# Designing a nanobody against a bacterial DUF1508 protein

The target is a bacterial DUF1508 domain-containing protein, possibly just one domain of it. The site lies mostly in loops and includes a run of hydrophobic residues.

Target sequence: MKYYVNKESDKRGDHEVHKEICFWLPDPNNRIALGECANAHEAVRKAKEYYSTADGCYHCCPEAHTH

Starting nanobody (VHH): QVQLVESGGGLVQAGGSLRLSCAASGRTFSINIVAWFRRAPGKEREFVAAIEWREGEAYYTDSVKGRFTISRDHAKNTVSLQMNSLRPEDTAVYYCAARWSSLSTGEQRYSWGQGTRVTVSA

This is the structural model for those sequences.
């Protein structure tokens, strides 16, 4: 499954991680490709290399959503 | 350039079932994902379920898991929401929405249906 992290933070300062199938996937210019990941936890781990406040999207990555 | 029309809403008793349908038209090959949302009286619109158009991977909000099933039919250009074991708290207007891509720019676009009313009586 391909994952992406939003370049923009939300109101809490979190950069959300999304599956490519997410309804709220950021526009191409506003996301960083994380590549193929086995699960959302791996995707968040990779996203934290870009943003320490990376967190899973509530809807598409609920198992990795902490805020 | 993607239009959506919902149907299948109505009145049903608690424990009953309904099947909603969302008919897509226009540039349907550009659809990425289709979702259902709902808005109960006095509440904000909330996510219910989504399905990826090409391969059919689906996901759901927790309160409907195991009761609702989203599916799509490429031949009919439709997405359906099978709602089983309905509860009074499922009463809402249900909206179909699509995320699709502009062919010329690759820009993400969104289309919304007008909604179909579901009422679940105790």
């Amino acid at each position: 499954m391909k994952y992406y992290v939003n370049k923009e933070s939300d109101k809490r300062g979190d950069h959300e991680v999304h599956k490519e199938i997410c309804f709220w996937l950021p526009d191409p210019n506003n996301r960083i490709a994380l590549g193929e990941c086995a699960n959302a936890h791996e995707a968040v781990r990779k996203a934290k290399e870009y943003y320490s406040t990376a967190d899973g999207c509530y809807h598409c990555c609920p198992e990795a959503h902490t805020h | 350039q993607v239009q959506l029309v919902e149907s299948g809403g109505g009145l049903v008793q608690a424990g009953g079932s309904l099947r909603l349908s969302c008919a897509a038209s226009g540039r349907t090959f550009s659809i990425n994902i289709v979702a259902w949302f709902r808005r109960a009286p006095g509440k904000e619109r909330e996510f219910v379920a989504a399905i990826e158009w090409r391969e059919g991977e689906a996901y759901y909000t927790d309160s409907v898991k195991g009761r609702f099933t989203i599916s799509r039919d490429h031949a009919k250009n439709t997405v359906s929401l099978q709602m089983n074991s309905l509860r009074p708290e499922d009463t809402a207007v249900y909206y179909c929405a699509a995320r699709w891509s502009s062919l010329s720019t690759g820009e993400q676009r969104y289309s919304w249906g007008q909604g179909t009313r579901v009422t679940v009586s105790a």

All structures here are computer-generated, and every effect on binding is predicted from them rather than measured. Numbering is sequential along each chain and follows no antibody scheme.

## Round 1

Q: What does A97W, in the binder's CDR3, do to the starting design?

A: Predicted affinity is far lower, and the start remains the running best. Ala97 lies against the target's Phe23, whereas the tryptophan variant cannot be placed reliably. The large indole probably takes space that the phenyl ring needs.

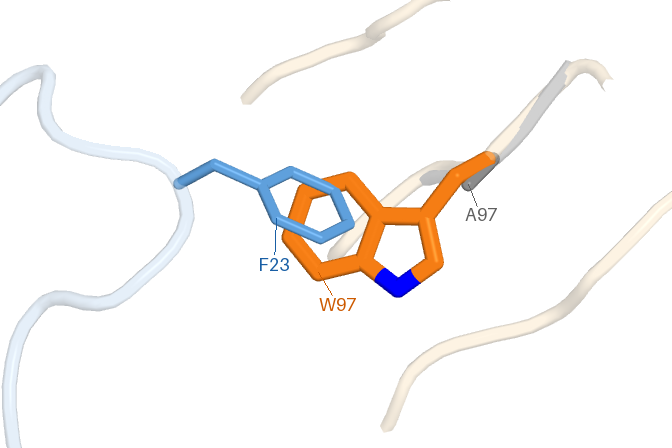
A97W is overlaid on the earlier pose near target Phe23, with the old side chain gray, the new one orange and the target blue. The close-ups each come from a single predicted structure, whose polar contacts are dashed; only those that persist from model to model count as bonds in the text.

## Round 2

Q: How does I33V, in CDR1, fare?

A: Predicted affinity is higher, and this becomes the running best. Valine, one carbon smaller, keeps isoleucine's contacts with the target's Ile21 and Phe23, while binder Arg99 gains a hydrogen bond to the backbone of target Glu20. The trim may let the target loop settle more snugly.

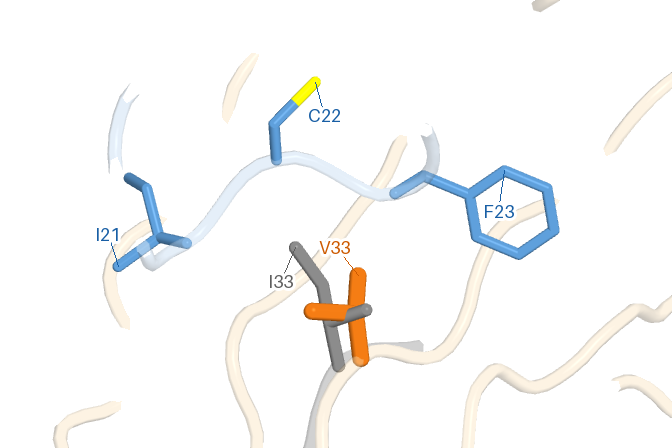
I33V is shown with target Ile21, Cys22 and Phe23.

## Round 3

Q: What follows from Y110W, in CDR3?

A: The variant is expected to be a weaker binder, so tyrosine stays. Either ring rests on the target's Phe23 and hydrogen-bonds to its backbone, but only tyrosine also bonds to the backbone of target Leu25. A hydroxyl can both donate and accept, which may suit this spot better than indole's donor-only NH.

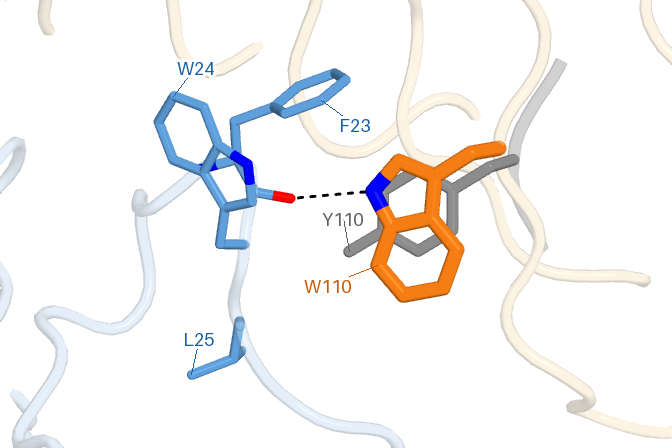
Y110W is shown with target Phe23, Trp24 and Leu25.

## Round 4

Q: What is the effect of Q108T, also in CDR3?

A: Predicted affinity is much lower, and the substitution is dropped. Gln108 hydrogen-bonds to the backbone of the target's Leu25; threonine merely grazes target Asp27. Its short, branched side chain probably cannot reach the same backbone site.

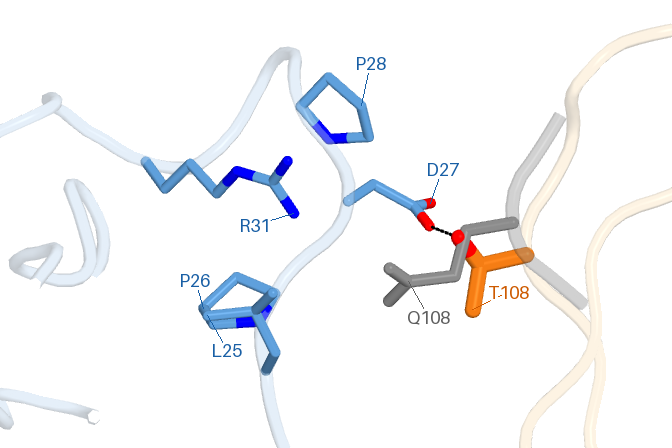
Q108T is shown with target Leu25, Pro26 and Asp27.

## Round 5

Q: How does V33T compare with the running best?

A: It has lower predicted affinity, so valine stays. Threonine keeps the contact with target Phe23 but trades packing against target Ile21 for a hydrogen bond to its backbone. Binder Arg99 also gains a bond to the Phe23 backbone. Since threonine and valine are similar in shape, nonpolar contact seems worth more here than the added bonds.

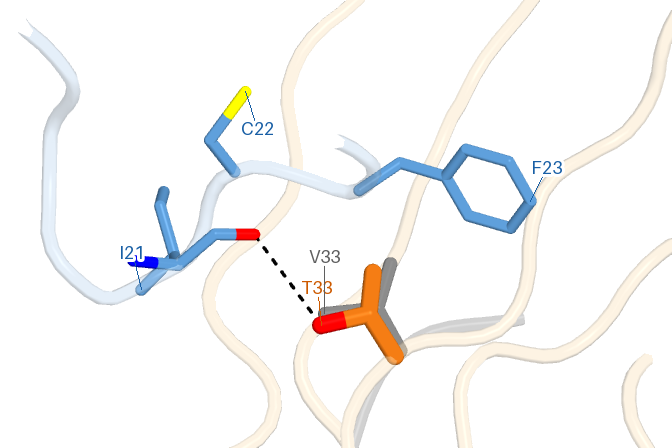
V33T is shown with target Ile21, Cys22 and Phe23.

## Round 6

Q: What happens with Q108W?

A: A far weaker binder is expected, and the running best stands. Glutamine bonds to the target's Leu25 backbone, but tryptophan yields no trustworthy model of the complex. A rigid, bulky ring is probably a poor stand-in for a slender amide.

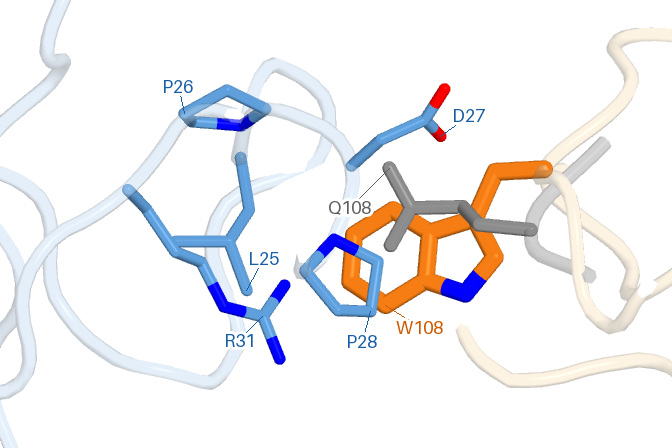
Q108W is shown with target Leu25, Asp27 and Arg31.

## Round 7

Q: What does R99V, in CDR3, do?

A: It gives far lower predicted affinity and is discarded. Arg99 hydrogen-bonds to the target backbone at Glu20 and Cys22 and lies against the target's Phe23 and Leu25. With valine, no reliable binding arrangement emerges, plausibly because it has neither arginine's reach nor its donors.

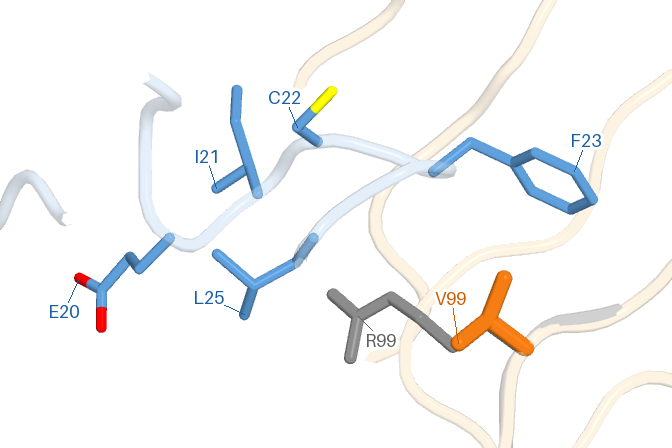
R99V is overlaid on the earlier pose near target Glu20, Cys22, Phe23 and Leu25.

## Round 8

Q: And R99L?

A: Predicted affinity is again far lower, so arginine stays. Leucine is longer than valine, yet this variant cannot be placed with confidence either. Hydrophobic bulk apparently cannot replace arginine's bonds to the target backbone.

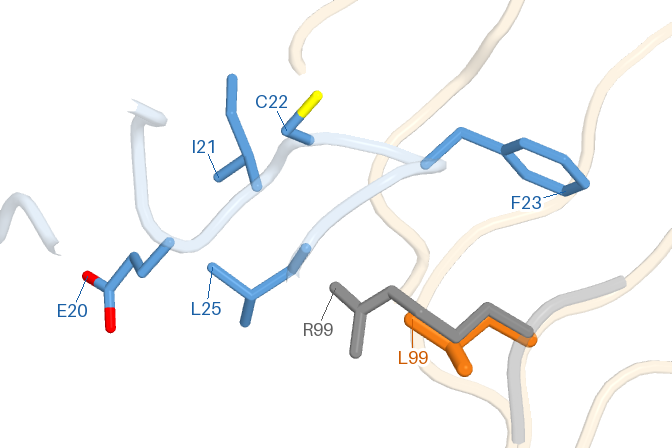
R99L is overlaid on the earlier pose near target Glu20, Cys22, Phe23 and Leu25.

## Round 9

Q: How does the CDR3 pair A97N/Y110L fare?

A: It is expected to be a much weaker binder, and neither substitution is kept. Ala97 and Tyr110 both touch the target's Phe23, with tyrosine also bonding to the target backbone; the variant has no dependable pose. Both changes could disturb the pocket around that ring, but their effects cannot be separated.

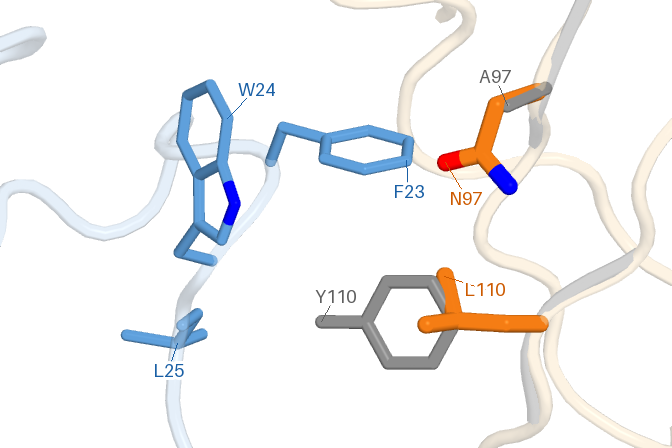
A97N/Y110L is overlaid on the earlier pose near target Phe23, Trp24 and Leu25.

## Round 10

Q: What comes of Y59L, in CDR2?

A: Predicted affinity is lower, and tyrosine is retained. The binder's Tyr59 leans on target Ile21 and hydrogen-bonds to the backbone of target Phe23; leucine touches target Cys60 instead. Binder Arg99 picks up a bond to the Phe23 backbone, apparently too little to compensate.

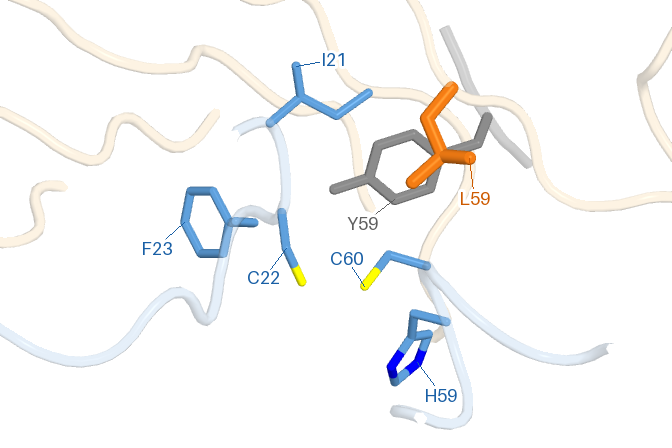
Y59L is shown with target Ile21, Phe23 and Cys60.

## Round 11

Q: What is the effect of A97V?

A: A weaker binder is predicted, so alanine stays. Valine contacts the target's Phe23 just as alanine does, so the contacts alone do not explain the loss. Its extra methyl groups may crowd the ring.

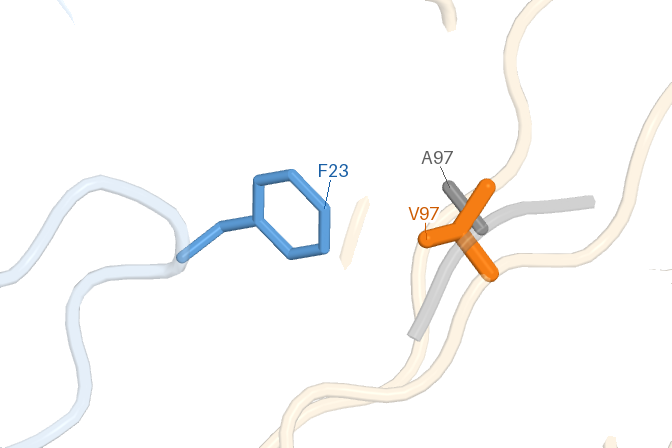
A97V is shown with target Phe23.

## Round 12

Q: How does V33N fare?

A: Predicted affinity is lower, leaving the running best unchanged. Like threonine, asparagine still touches target Phe23 but swaps packing on target Ile21 for a bond to its backbone. Binder Arg99 gains a target backbone bond at Phe23 and loses the one at Glu20. Position 33 again seems to prefer a nonpolar side chain.

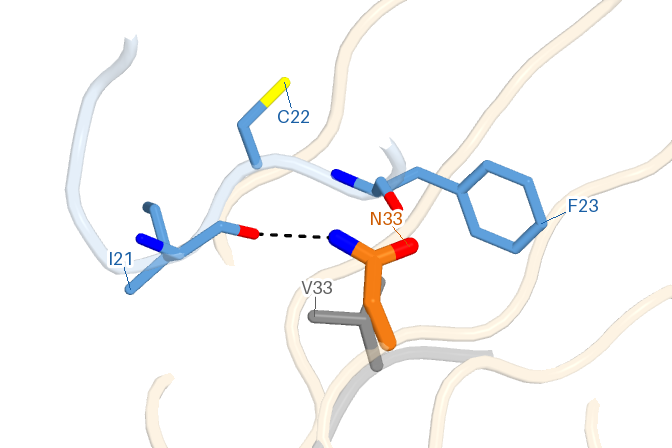
V33N is shown with target Ile21, Cys22 and Phe23.

## Round 13

Q: What happens with A97R?

A: Predicted affinity is far lower, and alanine remains. Alanine fits against the target's Phe23, while arginine gives no credible complex. Together with tryptophan and valine, this suggests a tight space, where burying a charge would add a further cost.

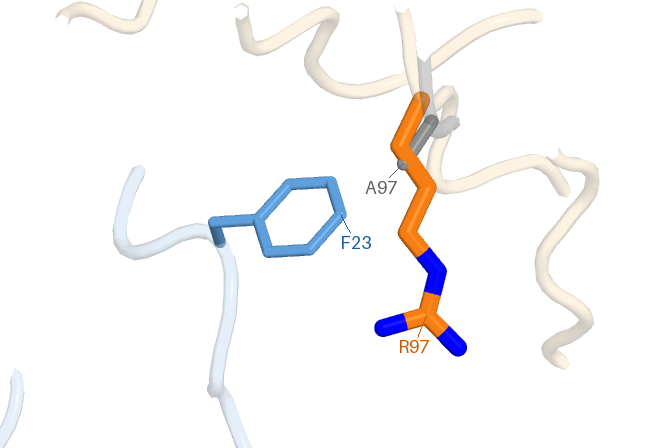
A97R is overlaid on the earlier pose near target Phe23.

## Round 14

Q: What does V33I/Q108K do?

A: The pair is expected to be a weaker binder and is set aside. Lys108 keeps the bond to the target's Leu25 backbone and adds a backbone hydrogen bond with target Asp27. Ile33 touches the same residues as valine, but binder Arg99 loses its bond to target Glu20. Undoing round 2 could account for the decline, so lysine's own effect is unknown.

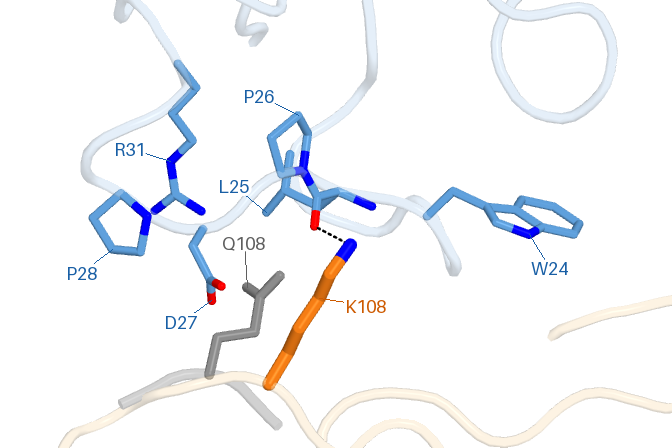
Q108K is shown with target Leu25, Asp27 and Arg31.

## Round 15

Q: What does E52D/Q108N, spanning CDR2 and CDR3, do?

A: Predicted affinity is far higher, and both substitutions enter the running best. Each shortens a side chain by one carbon while preserving its chemistry. Asp52 touches target Ile21, as glutamate did. Asn108 retains the bond to the target's Leu25 backbone and adds packing and a backbone hydrogen bond with target Asp27.

Binder Arg99 also gains a bond to the target's Phe23 backbone, and binder Glu107 comes against Asp27 despite their like charges. The shorter side chains may allow a closer approach, though neither can be credited alone.

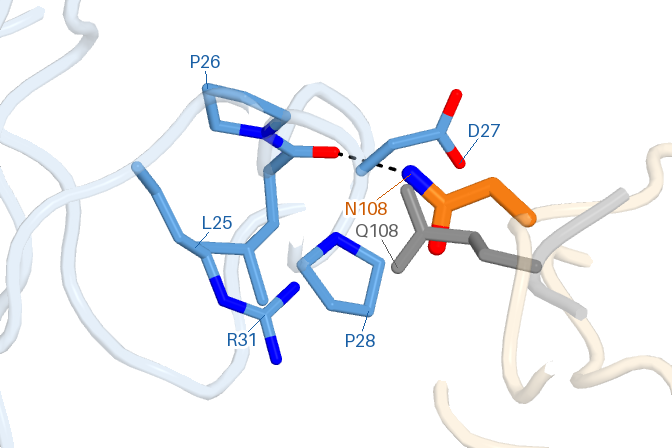
Q108N is shown with target Leu25, Pro26 and Asp27.

## Round 16

Q: How does Y110I compare with the running best?

A: Its predicted affinity is lower, so tyrosine stays. Isoleucine still touches the target's Phe23 but loses the hydrogen bond to its backbone, and binder Asn108 no longer packs against target Asp27. Tyrosine's shape and hydroxyl may help seat this part of CDR3.

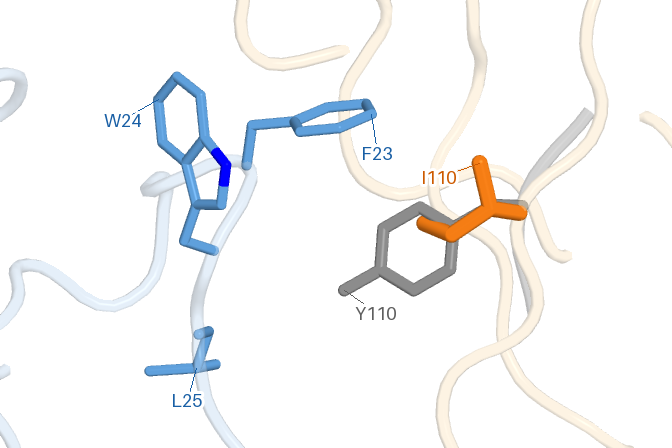
Y110I is shown with target Phe23, Trp24 and Leu25.

## Round 17

Q: What follows from V33A?

A: A much weaker binder is expected, and valine is kept. Alanine reaches the target's Phe23 but no longer its Ile21. The binder's Tyr59 and Arg99 lose their bonds to the target backbone at Ile21 and Glu20, respectively, although binder Asn108 gains one to target Asp27. Alanine is probably too small to support the loop.

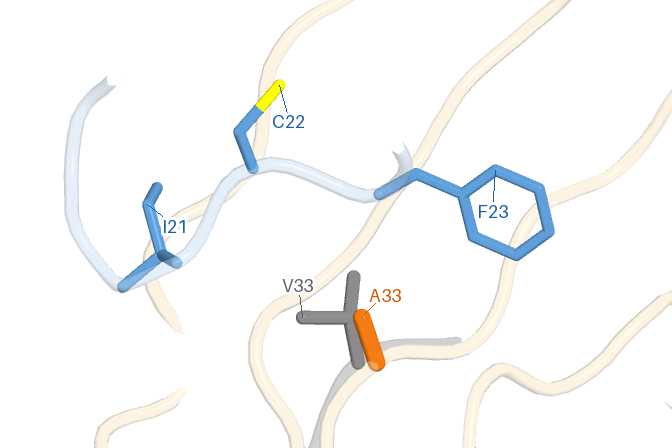
V33A is shown with target Ile21, Cys22 and Phe23.

## Round 18

Q: What comes of E57I, in CDR2?

A: The variant is expected to be a stronger binder and becomes the running best. Glu57 forms a salt bridge with target Lys19 and touches target Ile21. Isoleucine keeps only the Ile21 contact, and binder Tyr110 loses its bond to the target's Phe23 backbone. A nonpolar partner for Ile21 may outweigh these losses, since salt bridges exposed to water often contribute little.

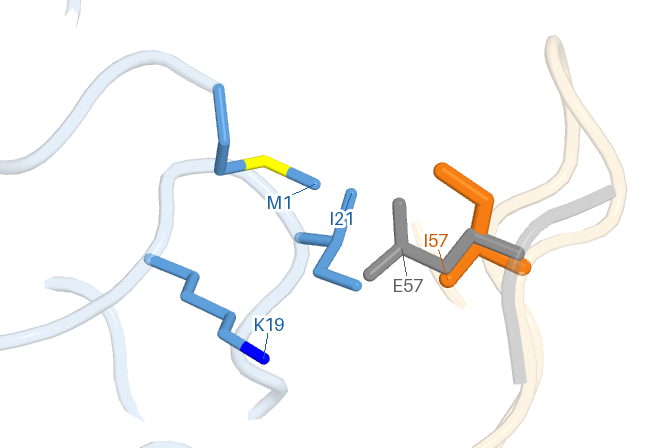
E57I is shown with target Met1, Lys19 and Ile21.

## Round 19

Q: What is the effect of Y59V?

A: Predicted affinity is far lower, and the running best holds. Binder Tyr59 now hydrogen-bonds to the target backbone at Ile21 and Phe23 and rests against the target's Ile21, His59 and Cys60. Valine only brushes Ile21, presumably because it lacks the ring's reach as well as the hydroxyl.

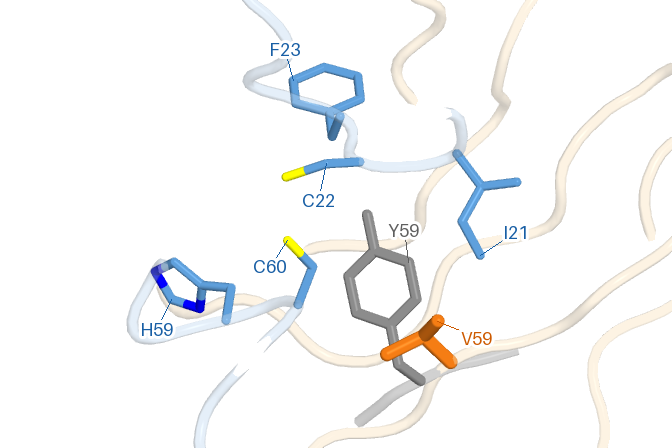
Y59V is shown with target Ile21, Phe23, His59 and Cys60.

## The best design

The overall best comes from round 18 and carries I33V/E52D/E57I/Q108N. Its predicted affinity is far higher than the start's, and its interface is modelled with confidence.

Final sequence: QVQLVESGGGLVQAGGSLRLSCAASGRTFSINVVAWFRRAPGKEREFVAAIDWREGIAYYTDSVKGRFTISRDHAKNTVSLQMNSLRPEDTAVYYCAARWSSLSTGENRYSWGQGTRVTVSA

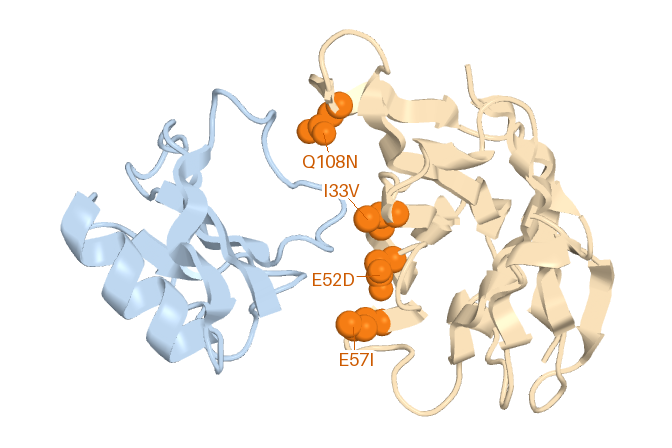
The final complex shows the target in pale blue and the binder in pale orange, with side chains that differ from the start as orange spheres.

## What this target wants from a binder

The predictions favor a close-fitting pocket for the target's Phe23, lined by the binder's Val33, Ala35, Phe37, Ala97, Arg99 and Tyr110. Position 97 does best as small as alanine, and 110 as tyrosine. The binder's framework residues Phe37 and Phe47 also cover target Trp24, though neither is varied here.

Beside the target's Ile21, the predictions favor nonpolar side chains: valine at binder position 33 and isoleucine at 57. The target's loop backbone calls for well-placed hydrogen bonds, supplied by the binder's Tyr59, Arg99 and Asn108, with Asn108 favored in combination with Asp52.

They argue against enlarging binder position 97, putting aliphatic residues at 59 or 99, using threonine or tryptophan at 108, and making 33 polar or as small as alanine. An added hydrogen bond does not ensure higher predicted affinity when it costs hydrophobic contact.